Mutating a nanobody against a cupin domain

The target is a cupin type-2 domain-containing protein from the Terrabacteria group: MFVGKGEPTPVEMIPGIFRKTMSTTAGMMLCEMTLRSGTHVPAHSHPHEQIGYVVSGSLRLRIGSEERRLDPGDAYGIPGGVEHEAWAEADTVLVEVFHPQREDYR

The starting binder is a nanobody (VHH): DVQLVESGGGLVQAGGSLGLSCAASGTDFKKNYLGWYRQAPGKQREMVATSNYRGFVFYADSAKGRFTISRDNAKNTVYLQMNSLKPEDTAVYYCNYIEISSGGRIKKYWGQGTQVTVSS

In silico complex, binder last:
Amino acid sequence: MFVGKGEPTPVEMIPGIFRKTMSTTAGMMLCEMTLRSGTHVPAHSHPHEQIGYVVSGSLRLRIGSEERRLDPGDAYGIPGGVEHEAWAEADTVLVEVFHPQREDYR
Amino acid sequence: DVQLVESGGGLVQAGGSLGLSCAASGTDFKKNYLGWYRQAPGKQREMVATSNYRGFVFYADSAKGRFTISRDNAKNTVYLQMNSLKPEDTAVYYCNYIEISSGGRIKKYWGQGTQVTVSS
């Protein structure tokens, strides 16, 4: 299954943060996230494990008690159930994969 | 049921000021964004300013430097102080509440809107 970059419709999740659900299989979901500079993803957790990759921009990410600034080319892994929180320090594009797929993102 | 009641809209001359308020009820207001969008005639609704439960604030470029958002968590109320108003600011201003559950689910709620008219 192939998905062109223009086919998924962006969804504004919270002010200045947009999700494109790019591809979904039985066990996995790939999303592109666009965050305007200065936006904040409040602390939250979910059962889905999540990995990500910074395509462009600058992201400050806290996973549990550890916090890092991430630059383009950096990656992260968030185990299921672990609280995480993020700040976009520039206009930022991320690719994120969830397992299992997030039904609320379909 | 979440209810959002805006007030403070009206008619003002260019260069003037208005304060908007929005009282929210029917929720615990734990992890949330509470803020303002606006819609001018023939335009899409756009974000103006928002704040969250931890004091994070985010402004649209058009509002930055002229508008100030604040919130009173004890009253579940968000305020928008609008200064140096321009005719381009004429719109219906909507209170917006976004609730983020512990599982990361997002629910959005809207008020009925309040008209702001800026005469030249």

The site takes in target residues E12 to G16, R36 to H46, and the nearby E83, E85, W87 and D104, mostly in strands and loops. Numbering runs sequentially along each chain, without an antibody scheme. All structures and outcomes here are computed, and none has been tested by experiment. Each round mutates the binder and compares it with the reference, the best design so far.

Round 1. Y53 in CDR2 only grazes target P42 and A43. What does Y53R do to recognition of the target?

Prediction: Recognition looks essentially the same, and the reference stays. The arginine finds no steady partner. Binder N52 and F56 lose contact with target H40, while binder R54 trades its salt bridge to E85 for packing on W87. Position 53 seems to contribute little here.

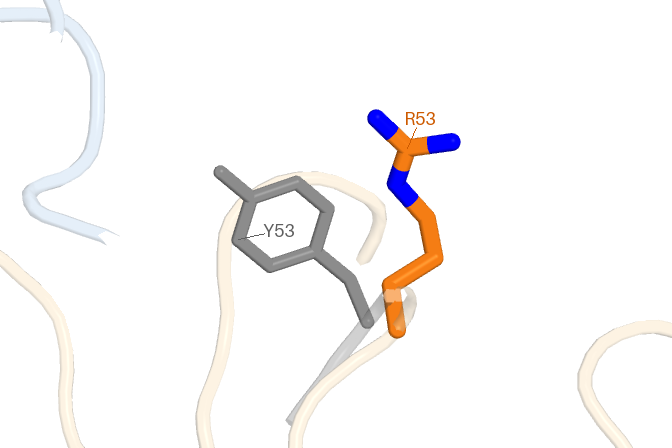
Y53R, with no target residue near enough to draw; close-ups show the old side chain in gray, the new in orange and target residues in blue. The close-ups each come from a single predicted structure, whose polar contacts are dashed; some don't hold up in repeat predictions, and the text doesn't count them.

Round 2. In CDR3, S102 makes a backbone-to-backbone hydrogen bond with target S45, and R105 brushes target D104. State whether S102R with R105Q is favourable or unfavourable for binding.

Prediction: Favourable, and both are carried forward. Neither new residue does more than skim the target. Elsewhere, binder N52 moves its hydrogen bond from target H40 to the G38 backbone, and binder Y53 and R54 settle against H40 and W87. These contacts do not clearly explain the gain or assign it to either mutation.

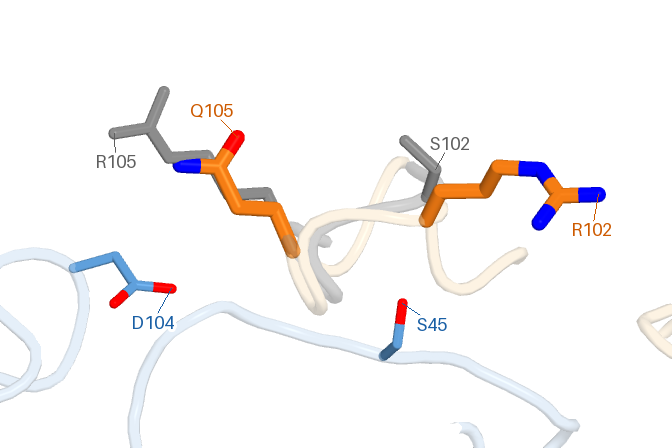
S102R and R105Q, with target S45 and D104.

Round 3. I98 in CDR3 rests on target P15. Does I98V weaken or strengthen binding?

Prediction: Neither; it holds steady, and the reference stays. Valine touches target I14 as well as P15, while binder G104 loses a backbone hydrogen bond to S45. This nonpolar patch apparently accepts the smaller branched side chain.

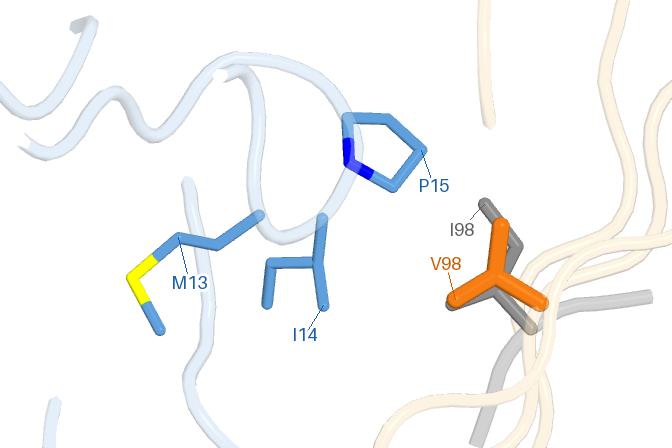
I98V, with target M13, I14 and P15.

Round 4. Y33 in CDR1 lies against target I14 and H40 and hydrogen-bonds to the H40 backbone. True or false: the Y33F variant would outperform the reference.

Prediction: False, it would underperform by a wide margin and is dropped. No reliable docked arrangement emerges. Phenylalanine lacks only the hydroxyl, which suggests that this particular reference depends on the hydrogen bond to hold its position.

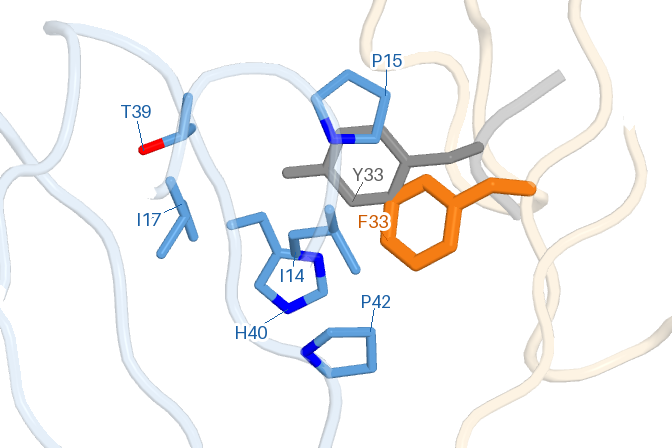
Y33F, with target I14, P15, H40 and P42.

Round 5. In CDR2, F56 covers target P15, G38 and T39, and F58 touches P15 and R36. How do F56Y and F58L together affect recognition?

Prediction: Recognition looks about the same, so the reference stays. The binder shifts. Y56 lies against target H40 and W87 and hydrogen-bonds to W87, while L58 touches P15 and T39. Framework Y37 gains a hydrogen bond to target E12, but binder N52, R54 and I100 each give up a contact. Gains and losses may cancel.

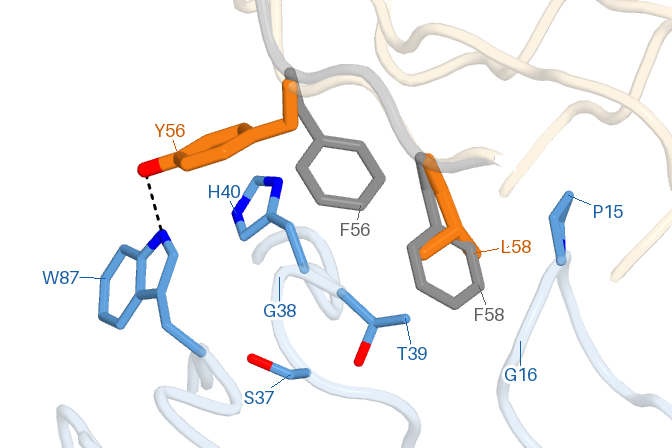
F56Y and F58L, with target P15, G38, T39, H40 and W87.

Round 6. R54 in CDR2 leans on target W87, and G104 in CDR3 hydrogen-bonds through its backbone to target S45 and R102. State whether R54H with G104M is favourable or unfavourable.

Prediction: Strongly unfavourable, and both are dropped. The model cannot place the binder with confidence. Glycine allows backbone shapes that methionine resists, so the CDR3 loop may be distorted, though the two mutations cannot be separated.

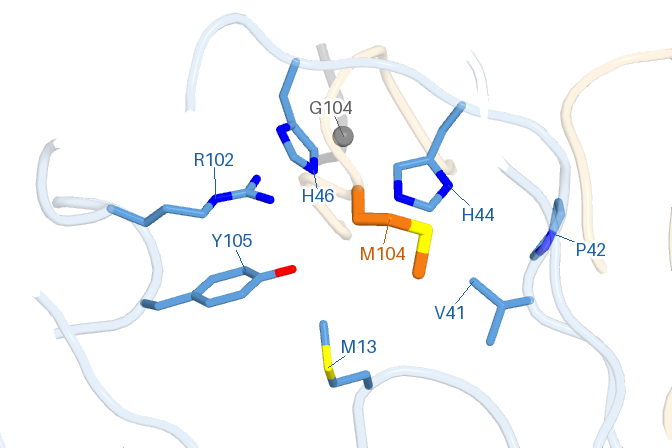
G104M, with target M13, P42, H44, H46 and R102.

Round 7. Binder R54 touches target W87, F56 covers P15, G38 and T39, and I100 in CDR3 contacts I14, P42 and H44. Do R54A, F56Q and I100T together weaken or strengthen binding?

Prediction: They weaken it greatly, leaving no dependable pose, and are dropped. Putting polar side chains at both 56 and 100 plausibly removes too much hydrophobic packing, but no single mutation can be blamed.

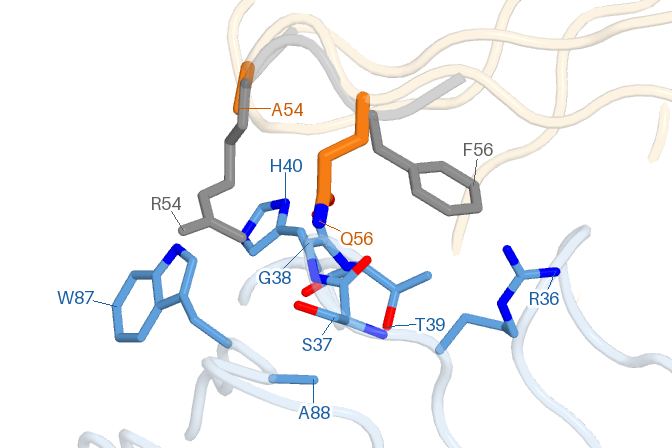
F56Q and R54A overlaid on the reference pose, with target G38, T39, H40 and W87.

Round 8. Binder F56, F58 and I98 all meet target P15, with F56 also on G38 and T39 and F58 on R36. True or false: combining F56Y, F58L and I98V would outperform the reference.

Prediction: True, and all three are kept. The binder shifts, with Y56 packing on target H40 and W87 and hydrogen-bonding to W87. L58 meets T39, V98 covers I14 and P15, and binder Y37 bonds to E12. The parts were neutral in rounds 3 and 5, so the benefit needs the combination. Perhaps the smaller valine suits the shifted pose.

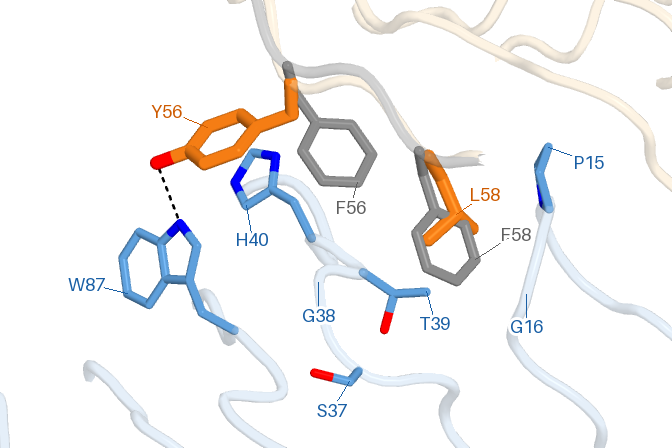
F56Y and F58L in the variant that also has I98V, with target P15, T39, H40 and W87.

Round 9. K31 in CDR1 rests against target P42. What is the effect of K31R on recognition?

Prediction: Recognition improves, and R31 joins the reference. It hydrogen-bonds to the backbone of target A43, although binder Y33 loses touch with P42. Arginine's long reach and broad hydrogen-donating tip probably suit an exposed backbone carbonyl.

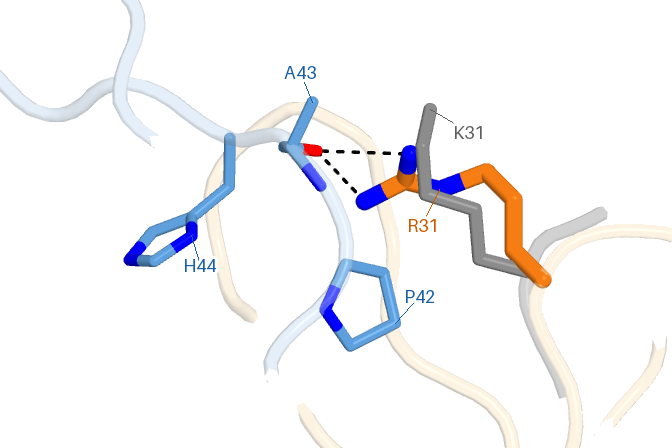
K31R, with target P42, A43 and H44.

Round 10. Binder Y33 now packs against target I14 and P15 and still hydrogen-bonds to the H40 backbone. State whether Y33F is favourable or unfavourable on this reference.

Prediction: Favourable, and it is kept. F33 gives up the hydrogen bond and nestles against target I14, P15 and P42, while binder L58 gains G38. The same mutation fared far worse in round 4. The changes since then at 31, 56, 58 and 98 may anchor the binder well enough for a purely nonpolar ring to suit this patch better.

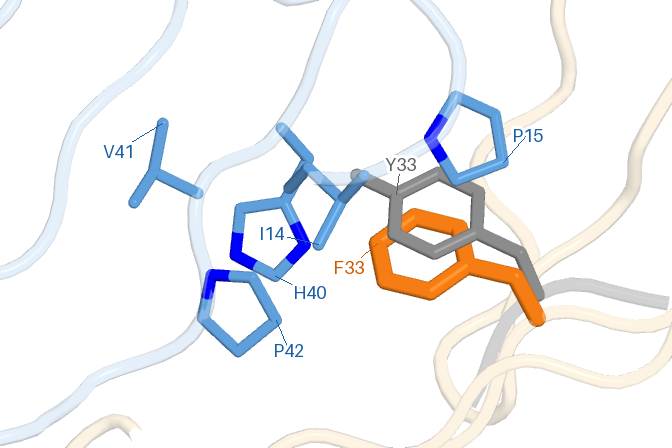
Y33F, with target I14, P15, H40 and P42.

Round 11. G103 in CDR3 lightly touches target S45 and H46. Does G103S weaken or strengthen binding?

Prediction: Neither, and the reference is unchanged. Serine brushes the same residues and target H44 without forming a firm contact. There seems to be room for a small side chain but little for it to do.

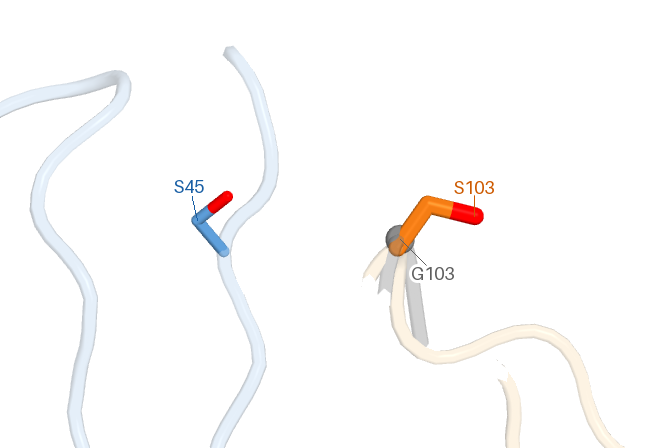
G103S, with target S45.

Round 12. Binder Y56 packs on target H40 and W87 and hydrogen-bonds to W87, while binder R102 pairs its backbone with that of target S45. True or false: Y56H with R102S would outperform the reference.

Prediction: False, it would underperform and is dropped. S102 keeps the backbone bond, but H56 has no lasting contact, and binder L58 leaves target G38. The shorter ring at 56 is the likelier cause, though the change at 102 may contribute.

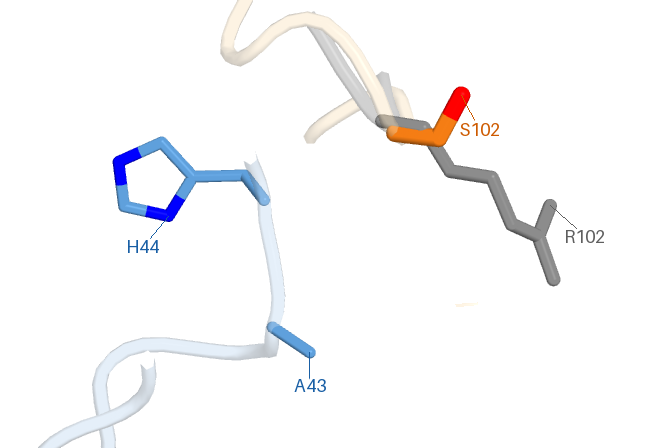
R102S, with target A43 and H44.

Round 13. In CDR2, N52 hydrogen-bonds to target H40, and R54 now forms a salt bridge with target E85. How do N52E and R54A together affect recognition?

Prediction: Recognition improves, and both are carried forward. E52 keeps the hydrogen bond and also packs against H40, while A54 makes no steady contact. The longer, acidic glutamate may be a better partner for histidine, though neither mutation is tested alone. The salt bridge appears dispensable here.

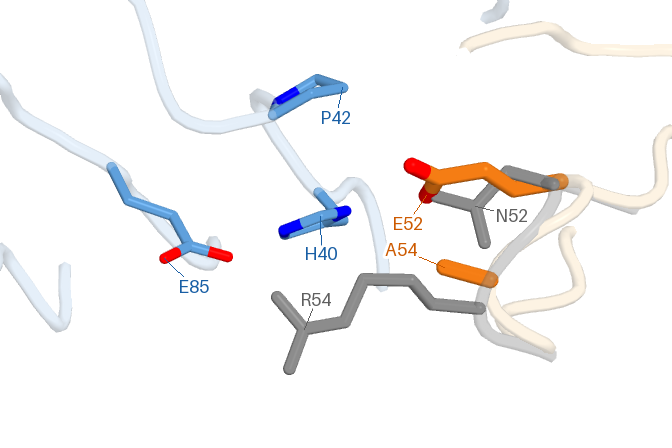
N52E and R54A, with target H40, P42 and E85.

Round 14. Binder R31 hydrogen-bonds to the backbone of target A43. State whether R31L is favourable or unfavourable.

Prediction: Unfavourable, so arginine stays. Leucine makes no stable contact. Its side chain cannot donate a hydrogen bond, and it apparently finds no packing to compensate.

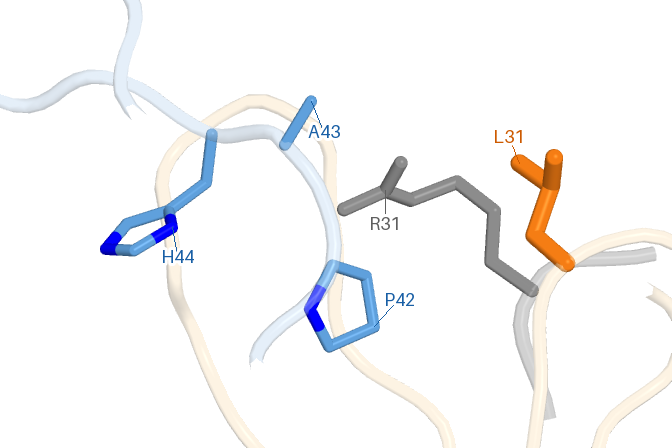
R31L, with target P42, A43 and H44.

Round 15. With binder R31 still bonded to the target A43 backbone, does R31N weaken or strengthen binding?

Prediction: It weakens binding and is dropped. Asparagine can donate hydrogen bonds, yet it too has no steady contact. Taken with the lysine and leucine results, this suggests that the position needs both length and a suitable donor.

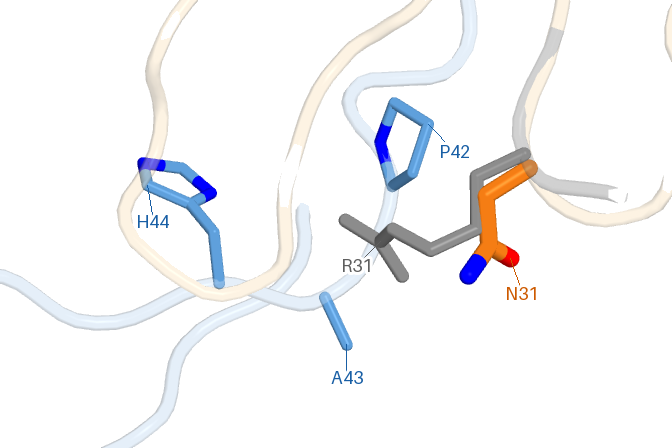
R31N, with target P42, A43 and H44.

Round 16. Y59 in CDR2 hydrogen-bonds through its backbone to target R36. True or false: the Y59H variant would outperform the reference.

Prediction: False, the two would tie, and tyrosine stays. H59 makes the same bond. Because that contact uses the main chain, the side chain probably matters little.

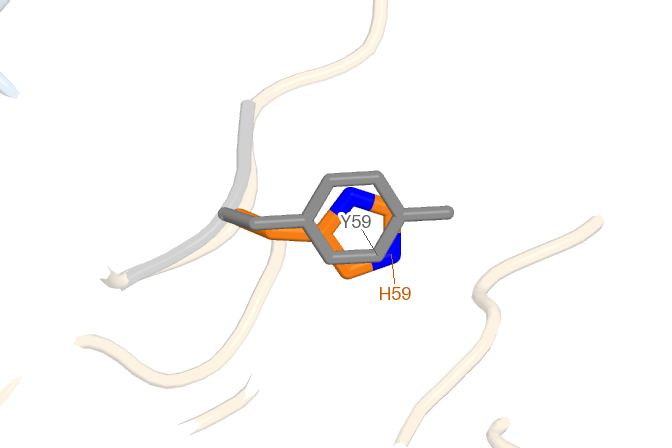
Y59H, with no target residue near enough to draw.

Round 17. Binder F33 sits on target I14, P15 and P42. In CDR3, S101 grazes target H44, and I106 packs against M13 and I14. What do F33E, S101N and I106L together do to recognition?

Prediction: Recognition suffers badly, no trustworthy pose is found, and all three are dropped. Burying a charged glutamate against a nonpolar patch is the most obvious suspect, but the other mutations are not ruled out.

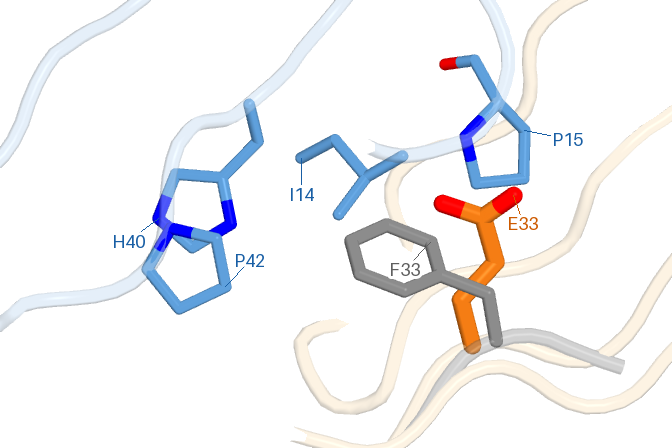
F33E overlaid on the reference pose, with target I14, P15, H40 and P42.

Round 18. Binder E52 packs on and hydrogen-bonds to target H40, and binder R102 shares a backbone hydrogen bond with target S45. State whether E52H with R102W is favourable or unfavourable.

Prediction: Strongly unfavourable, and the reference stays. H52 keeps both kinds of contact with H40, and W102 retains the backbone bond while adding packing on target A43. However, binder Y56 loses its hold on target W87. That loss also accompanied the decline in round 12 and may matter here, though which mutation causes it is unclear.

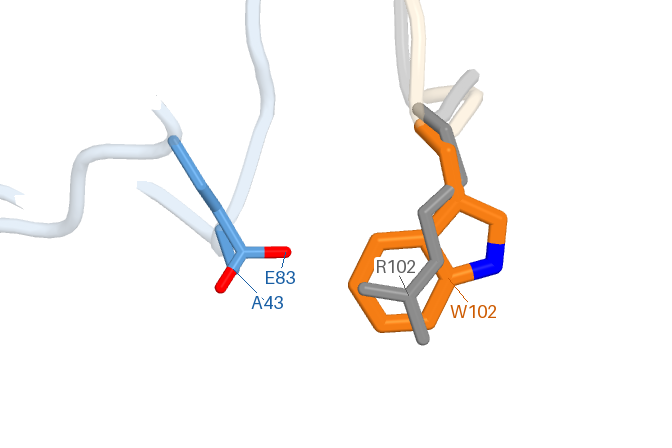
R102W, with target A43 and E83.

Round 19. Binder G103 still just touches target S45 and H46. With E52 and A54 now in the reference, does G103S weaken or strengthen binding?

Prediction: Neither; it is steady again, and glycine stays. Serine only skims target H44, S45, H46 and R102, which presumably adds too little to matter.

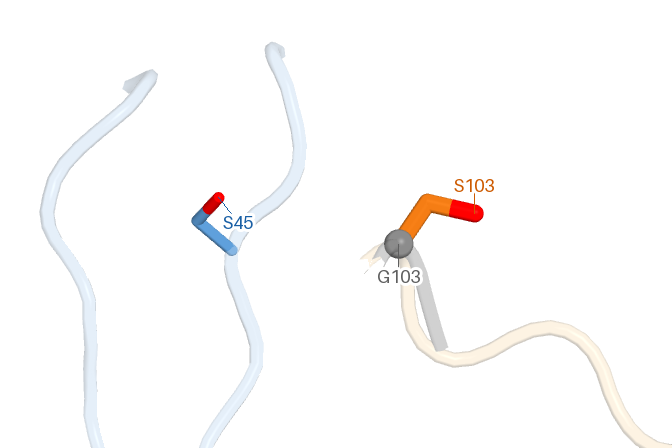
G103S on the reference with E52 and A54, shown with target S45.

The best design overall is the one from round 13, carrying K31R, Y33F, N52E, R54A, F56Y, F58L, I98V, S102R and R105Q. Its interface is modelled with confidence, and it is predicted to bind far better than the start.

Its sequence is: DVQLVESGGGLVQAGGSLGLSCAASGTDFKRNFLGWYRQAPGKQREMVATSEYAGYVLYADSAKGRFTISRDNAKNTVYLQMNSLKPEDTAVYYCNYVEISRGGQIKKYWGQGTQVTVSS

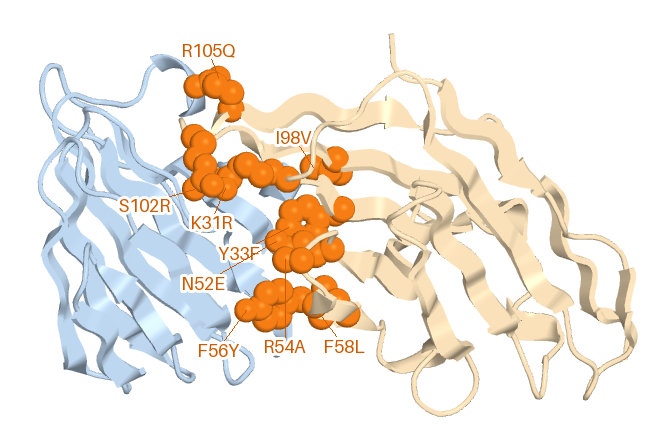
The final complex, with the target in pale blue, the binder in pale orange and the side chains that differ from the start as orange spheres.

The predictions favour a binder that covers the target's nonpolar M13, I14, P15 and P42 with an aromatic ring at 33 and branched hydrophobic side chains at 98, 100 and 106. Phenylalanine beats tyrosine at 33 only in the later background. Around target H40 and W87, they favour glutamate at 52, introduced with alanine at 54, and tyrosine at 56, with leucine at 58 against G38 and T39. At 31 they favour arginine, which reaches the target A43 backbone.

Polar contacts complete the modelled interface. Binder Y37 and K108 hydrogen-bond to target E12, and binder D61 forms a salt bridge with R36, although binder K64 puts a like charge nearby. Binder positions 59 and 102 bond through their backbones, and the substitutions at 53, 59 and 103 made little difference.

The predictions argue against short side chains at 31 and against changes that pull binder Y56 away from target W87. Less certainly, since these came in combinations, they argue against charge at 33, polar replacements at 56 and 100, and bulk in place of binder G104.